User: The target is the DH domain of human MCF2L2, a probable guanine nucleotide exchange factor: PRRRIIRDLLETEEIYIKEIKSIIDGYITPMDFIWLKHLIPDVLQNNKDFLFGNIRELYEFHNRTFLKELEKCAENPELLAHCFLKRKEDLQIYFKYHKNLPRARAIWQECQDCAYFGVCQRQLDHNLPLFKYLKGPSQRLIKYQMLLKGLLDFESPEDMEIDPGELGGSAKDGPKRTKDSAFSTELQQALAVIEDLIKSCELA

The starting design is a 74-residue minibinder: GREELLAEYEQARRDFRKYYRILERLFAEYDRAAAEGTPAARKRMRELRPLIIAASSRLLKAHFIMQRVREALA

Modelled complex:
Amino acid sequence: PRRRIIRDLLETEEIYIKEIKSIIDGYITPMDFIWLKHLIPDVLQNNKDFLFGNIRELYEFHNRTFLKELEKCAENPELLAHCFLKRKEDLQIYFKYHKNLPRARAIWQECQDCAYFGVCQRQLDHNLPLFKYLKGPSQRLIKYQMLLKGLLDFESPEDMEIDPGELGGSAKDGPKRTKDSAFSTELQQALAVIEDLIKSCELA
Amino acid sequence: GREELLAEYEQARRDFRKYYRILERLFAEYDRAAAEGTPAARKRMRELRPLIIAASSRLLKAHFIMQRVREALA
């Protein structure tokens, strides 16, 4: 069960990175091509940075840094929480992205039917409008939350030897109890990081 | 394999050159009509637009094929 969650995390991380790359290579980069100029309305050309926000920062972080760190967890699941805790500051790029989403939505609403998006969408085999894929970072944070909650569910309190008297703040005993307690504590901290970030992004 | 990827790349390169030339001619005609500004010129621009879209789509497809093959061979 723990191994299934780690495998799911890694597989979906690669999928997420590929989805972001497809937006960059498929929608952003071609806007610079002179031979597409007649397909790109002025509102889109003048506001492309606001439409896409800092999605390149998301790609670079996940592709160059986070995936590699998560891959080390394949053999050492106890390191998973540390990956999220270590990168708490870096993950704030998600707040920057989400703060921009209302502006991105307004631009999208002005140009959503333009020929440029139709041509790009057809070549990318995207089944949904671009803005749906721009919500992918939001979905990724929810996926991290689900995965971390799943790991916590498998860390049963019954695996701890707890007497009623020890509930009064007694120190944890034994190597087994200490290891399981430290891992569960770090997972709770990692989950708190993700949940706080999600809340910040929703209030943005 | 490698040999199949190289053939795919070369076909995409030929397609890119072909549709680039087509698109250049369509843009020249479109820009001339835009400068003229008459009702007949505006009708011609409307007629050209689906042709420009089709050529642009094929040009972009060729571009993406070449990009994918370059990444696969890197």

How does it sit on the target?

Advisor: All structures and outcomes here are computed, with effects judged by a predicted interface score and nothing measured. The binder's first helix lays Phe16, Tyr20, Leu23 and Phe27 against target Trp35, while Phe27, Tyr30 and Asp31 meet target His38. On its second helix, Leu60 nestles among target Pro30, Trp35, Val119, Cys120 and Gln123.

User: What comes of mutating the binder's phenylalanine 16 to valine, tyrosine 30 to histidine and lysine 61 to threonine?

Advisor: This variant is far inferior to the start by the score. The original residues touch target Trp35, His38 and Gln123, respectively. Smaller replacements may cover them poorly, but no reliable pose emerges to show it.

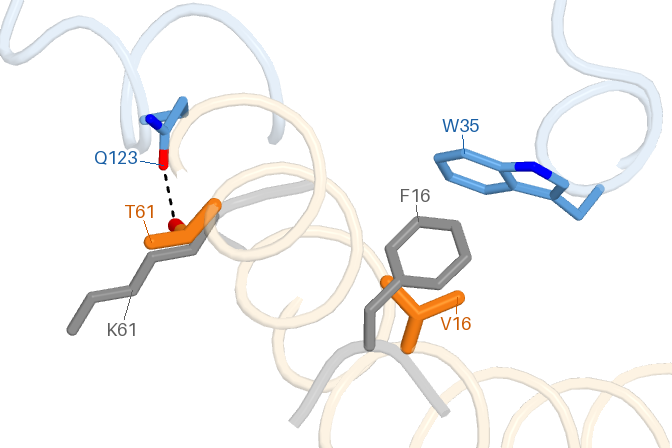
Lysine 61 to threonine and phenylalanine 16 to valine, with old side chains gray, new ones orange, and target Trp35 and Gln123 blue. In every panel, a dashed line is a polar contact in that particular model; some don't hold up in repeat predictions, and the text doesn't count them.

User: And arginine 49 to glutamate with serine 57 to glutamate?

Advisor: The predicted effect is negative. Glu57 trades serine's side-chain hydrogen bond to target Gln123 for a salt bridge with target Arg122. Position 49 loses its faint touch on the target, and binder Leu60 leaves target Trp35. Neither mutation can be blamed alone.

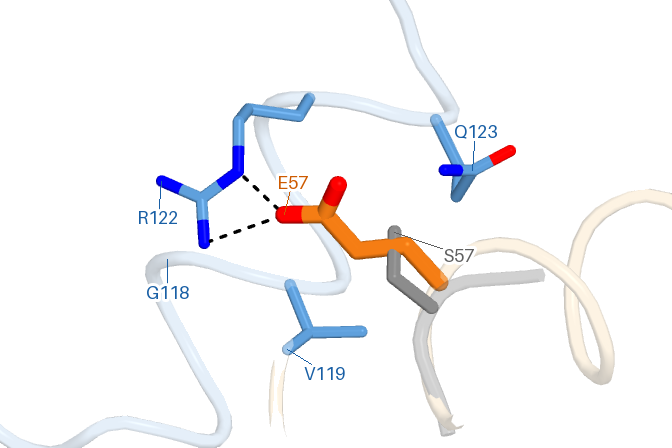
Serine 57 to glutamate, beside target Val119, Arg122 and Gln123.

User: What about aspartate 31 to tyrosine and phenylalanine 64 to tyrosine?

Advisor: By the score, the pair is inferior. Tyr31 keeps a hydrogen bond to target His38, and Tyr64 adds one to the backbone of target Gly26. However, binder Ile53 loses target Ala115 and Leu60 loses target Trp35, which may outweigh the polar gain.

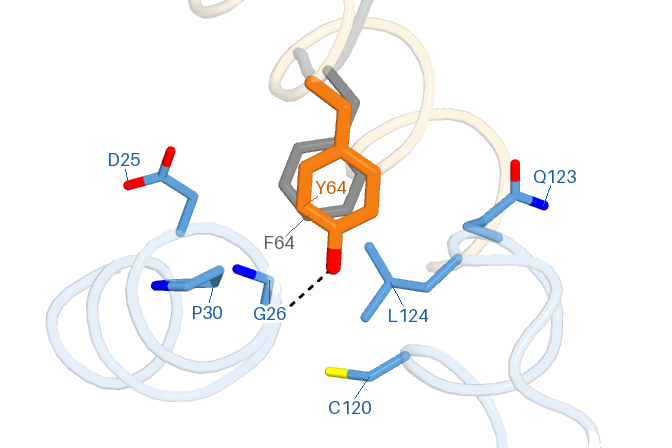
Phenylalanine 64 to tyrosine, near target Gly26, Gln123 and Leu124.

User: Lysine 18 to arginine and lysine 61 to arginine?

Advisor: The score is essentially unchanged. Both mutations preserve charge, position 18 stays off the interface, and Arg61 rests on target Gln123 as lysine does.

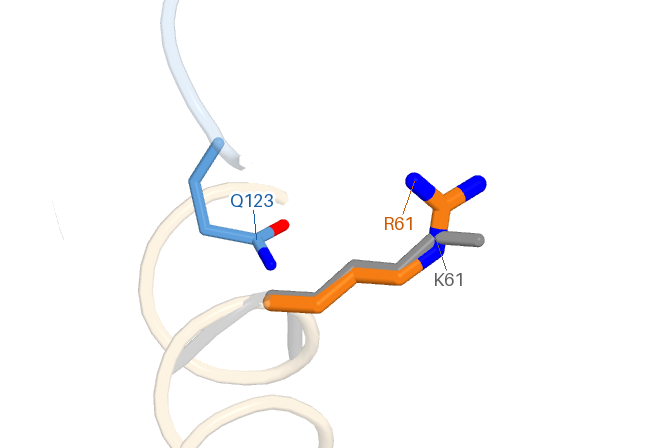
Lysine 61 to arginine, beside target Gln123.

User: How do phenylalanine 27 to tyrosine, leucine 59 to isoleucine and lysine 61 to serine fare?

Advisor: Together they have a negative predicted effect. Tyr27 adds a hydrogen bond to the backbone of target Trp35, and Ile59 still touches that residue, but binder Phe16 no longer does. The short Ser61 only grazes target Gln123. Lost packing is a plausible cause.

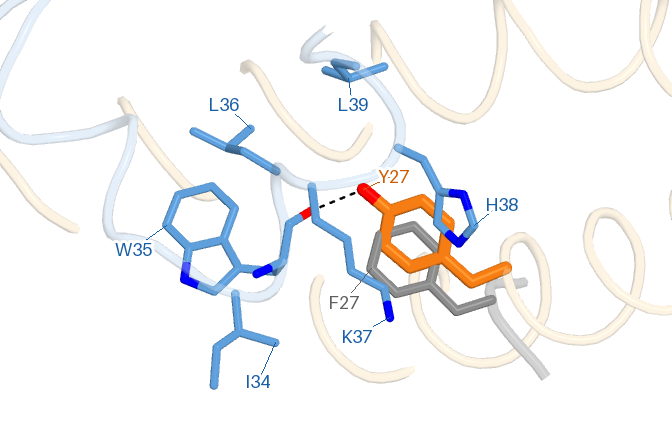
Phenylalanine 27 to tyrosine, near target Trp35 and His38.

User: What of phenylalanine 27 to histidine, isoleucine 53 to phenylalanine and leucine 60 to tryptophan?

Advisor: The variant is far inferior by the score, and its placement is uncertain. In the start, Phe27 meets target Trp35 and His38, Ile53 meets target Ala115, and Leu60 is closely surrounded. Bulky rings at 53 and 60 may not fit, though no mutation is isolated.

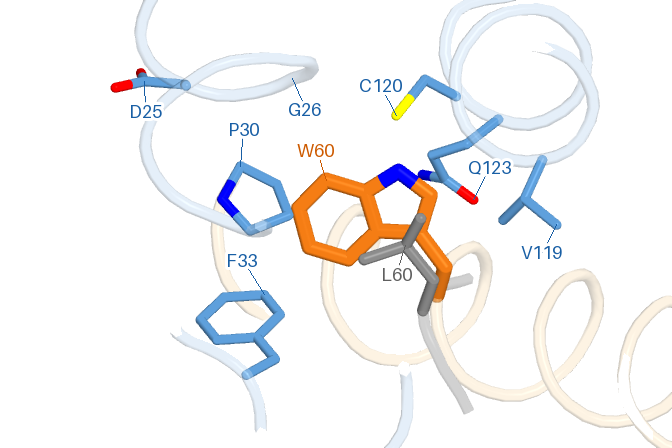
Leucine 60 to tryptophan, with target Pro30, Val119, Cys120 and Gln123.

User: Tyrosine 20 to tryptophan with lysine 61 to glutamine?

Advisor: The predicted effect is negative, so the start remains the running best. Trp20 and Gln61 keep their target partners, Trp35 and Gln123, but binder Leu60 loses target Pro30 and Trp35. Perhaps the larger ring shifts how the helices sit.

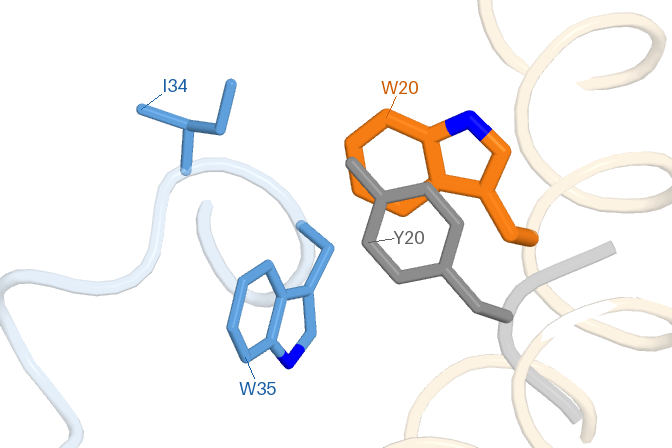
Tyrosine 20 to tryptophan, beside target Ile34 and Trp35.

User: What about serine 57 to glutamate with histidine 63 to tyrosine?

Advisor: This variant is superior by the score and becomes the running best. Glu57 keeps serine's contact with target Val119 and pairs its negative charge with target Arg122. Tyr63 lies against target Phe33, whereas histidine touches both Phe33 and Trp35. Glu57 also appears in an inferior variant, so its salt bridge does not guarantee a gain.

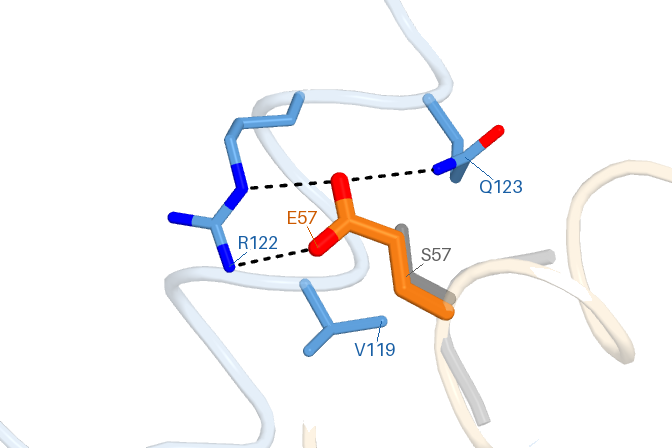
Serine 57 to glutamate, with target Val119, Arg122 and Gln123.

User: And phenylalanine 27 to leucine alone?

Advisor: The predicted effect is large and positive, and Leu27 is carried forward. It gives up phenylalanine's contact with target Trp35 but keeps target His38. Binder Leu23 and Ser56 now engage His38 in place of Tyr30 and Asp31, and binder Tyr63 reaches Trp35. A smaller hydrophobic side chain seems to let both helices settle more snugly.

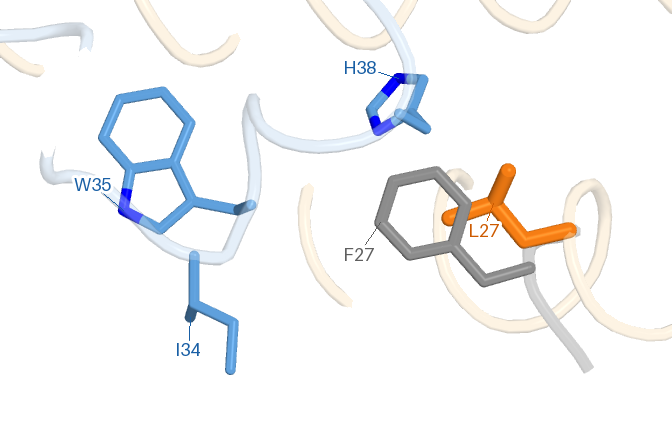
Phenylalanine 27 to leucine, near target Ile34, Trp35 and His38.

User: Isoleucine 52 to arginine plus glutamine 67 to glutamate?

Advisor: The score rates this superior, and both mutations join the running best. Where isoleucine only brushes target His38, Arg52 lies against it and hydrogen-bonds to its side chain and backbone. Position 67 has no lasting contact before or after. That suggests Arg52 matters more, without isolating it.

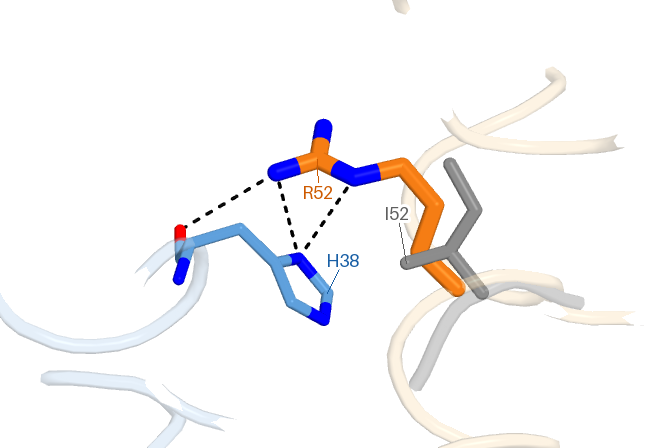
Isoleucine 52 to arginine, beside target His38.

User: What does tyrosine 20 to phenylalanine do?

Advisor: Its predicted effect is neutral, and Tyr20 stays. Either ring rests on target Trp35, so the hydroxyl appears dispensable.

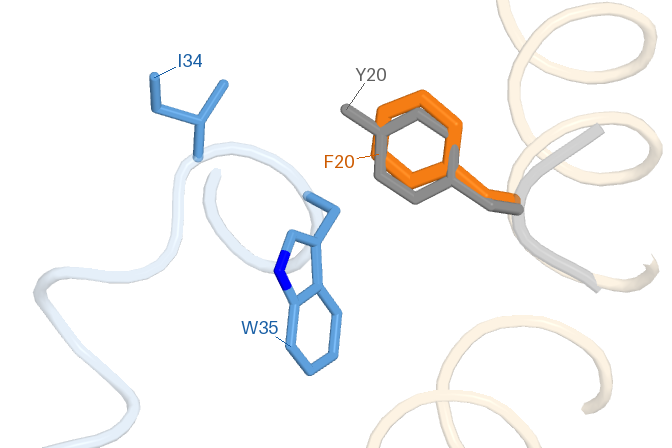
Tyrosine 20 to phenylalanine, with target Ile34 and Trp35.

User: Leucine 59 to methionine and alanine 62 to asparagine?

Advisor: The variant scores about level with the running best and is not kept. Methionine, also hydrophobic, preserves leucine's contact with target Trp35, while neither residue at 62 steadily engages the target.

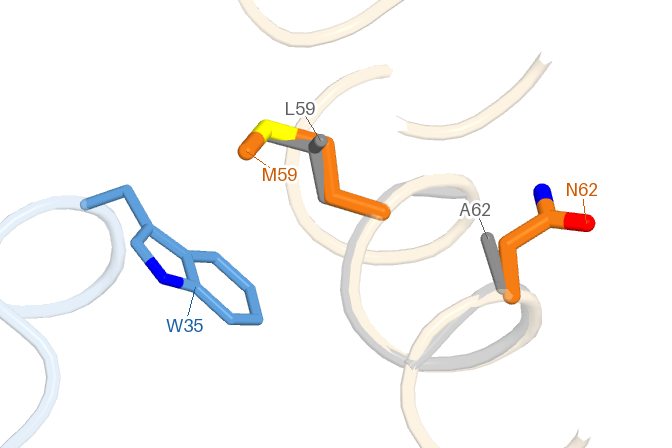
Leucine 59 to methionine and alanine 62 to asparagine, with target Trp35.

User: How about leucine 60 to asparagine?

Advisor: The predicted effect is strongly negative. Leu60 sits among target Pro30, Trp35, Cys120 and Gln123, and with asparagine the binder has no dependable pose. A short polar amide probably cannot replace leucine on this largely nonpolar patch.

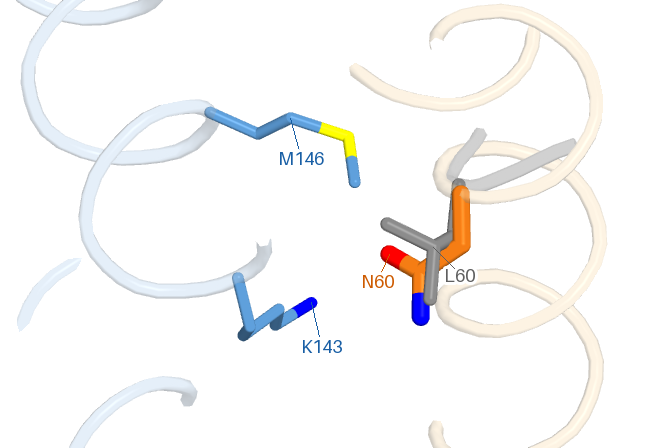
Leucine 60 to asparagine, with the old binder overlaid on the new pose and target Lys143 and Met146 drawn.

User: What about lysine 18 to tyrosine, tyrosine 30 to arginine and alanine 62 to asparagine?

Advisor: This variant is slightly superior by the score, so all three are kept. None of the old residues steadily contacts the target. Of the new ones, only Arg30 skims target His38, while binder Arg52 loses its bond to the His38 backbone. The contacts do not explain the gain.

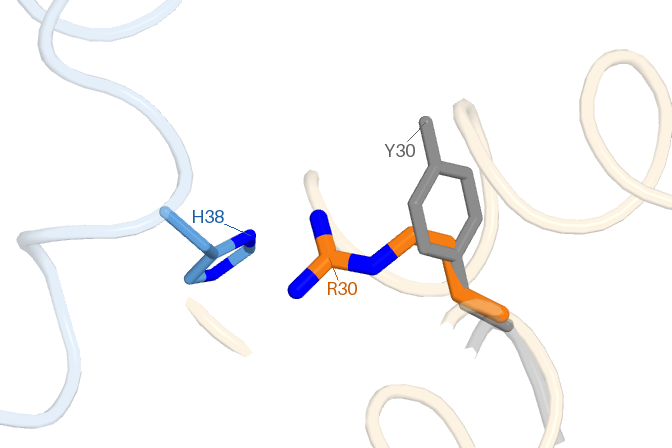
Tyrosine 30 to arginine, near target His38.

User: And arginine 52 to isoleucine with lysine 61 to arginine?

Advisor: The score hardly moves, and the running best stands. Ile52 touches target His38 without arginine's hydrogen bond, and either residue at 61 only grazes target Gln123. Arg52's bond therefore seems inessential here.

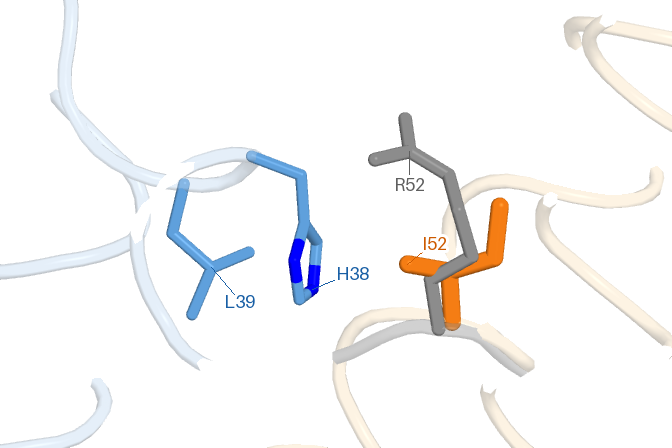
Arginine 52 to isoleucine, beside target His38 and Leu39.

User: Which design is best overall?

Advisor: The one carrying Tyr18, Leu27, Arg30, Arg52, Glu57, Asn62, Tyr63 and Glu67 is far superior to the start by the score, with a confidently predicted interface. Its sequence is: GREELLAEYEQARRDFRYYYRILERLLAERDRAAAEGTPAARKRMRELRPLRIAASERLLKNYFIMERVREALA

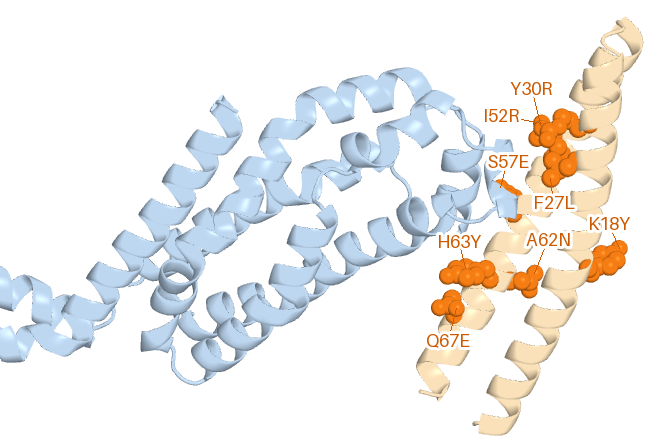
The final complex, with the target pale blue, the binder pale orange, and side chains that differ from the start as orange spheres.

User: What does this target want from a binder?

Advisor: The predictions favor leucine at binder position 60, against the target patch around Pro30 and Cys120, and leucine over phenylalanine at 27, beside target His38. Single mutations support both. They also favor a hydrophobic rim around target Trp35: binder Phe16, Leu23 and Tyr63, with tyrosine or phenylalanine at 20 and leucine or methionine at 59.

Among polar contacts, the best design has Ser56 bonding to target His38 and Glu57 pairing with target Arg122, though neither is tested alone. Position 52 appears to accept arginine or isoleucine.

The predictions disfavor asparagine at 60 and, on evidence from combined mutations, tryptophan at 20 or 60. They also argue against gaining a hydrogen bond at the cost of packing around target Trp35.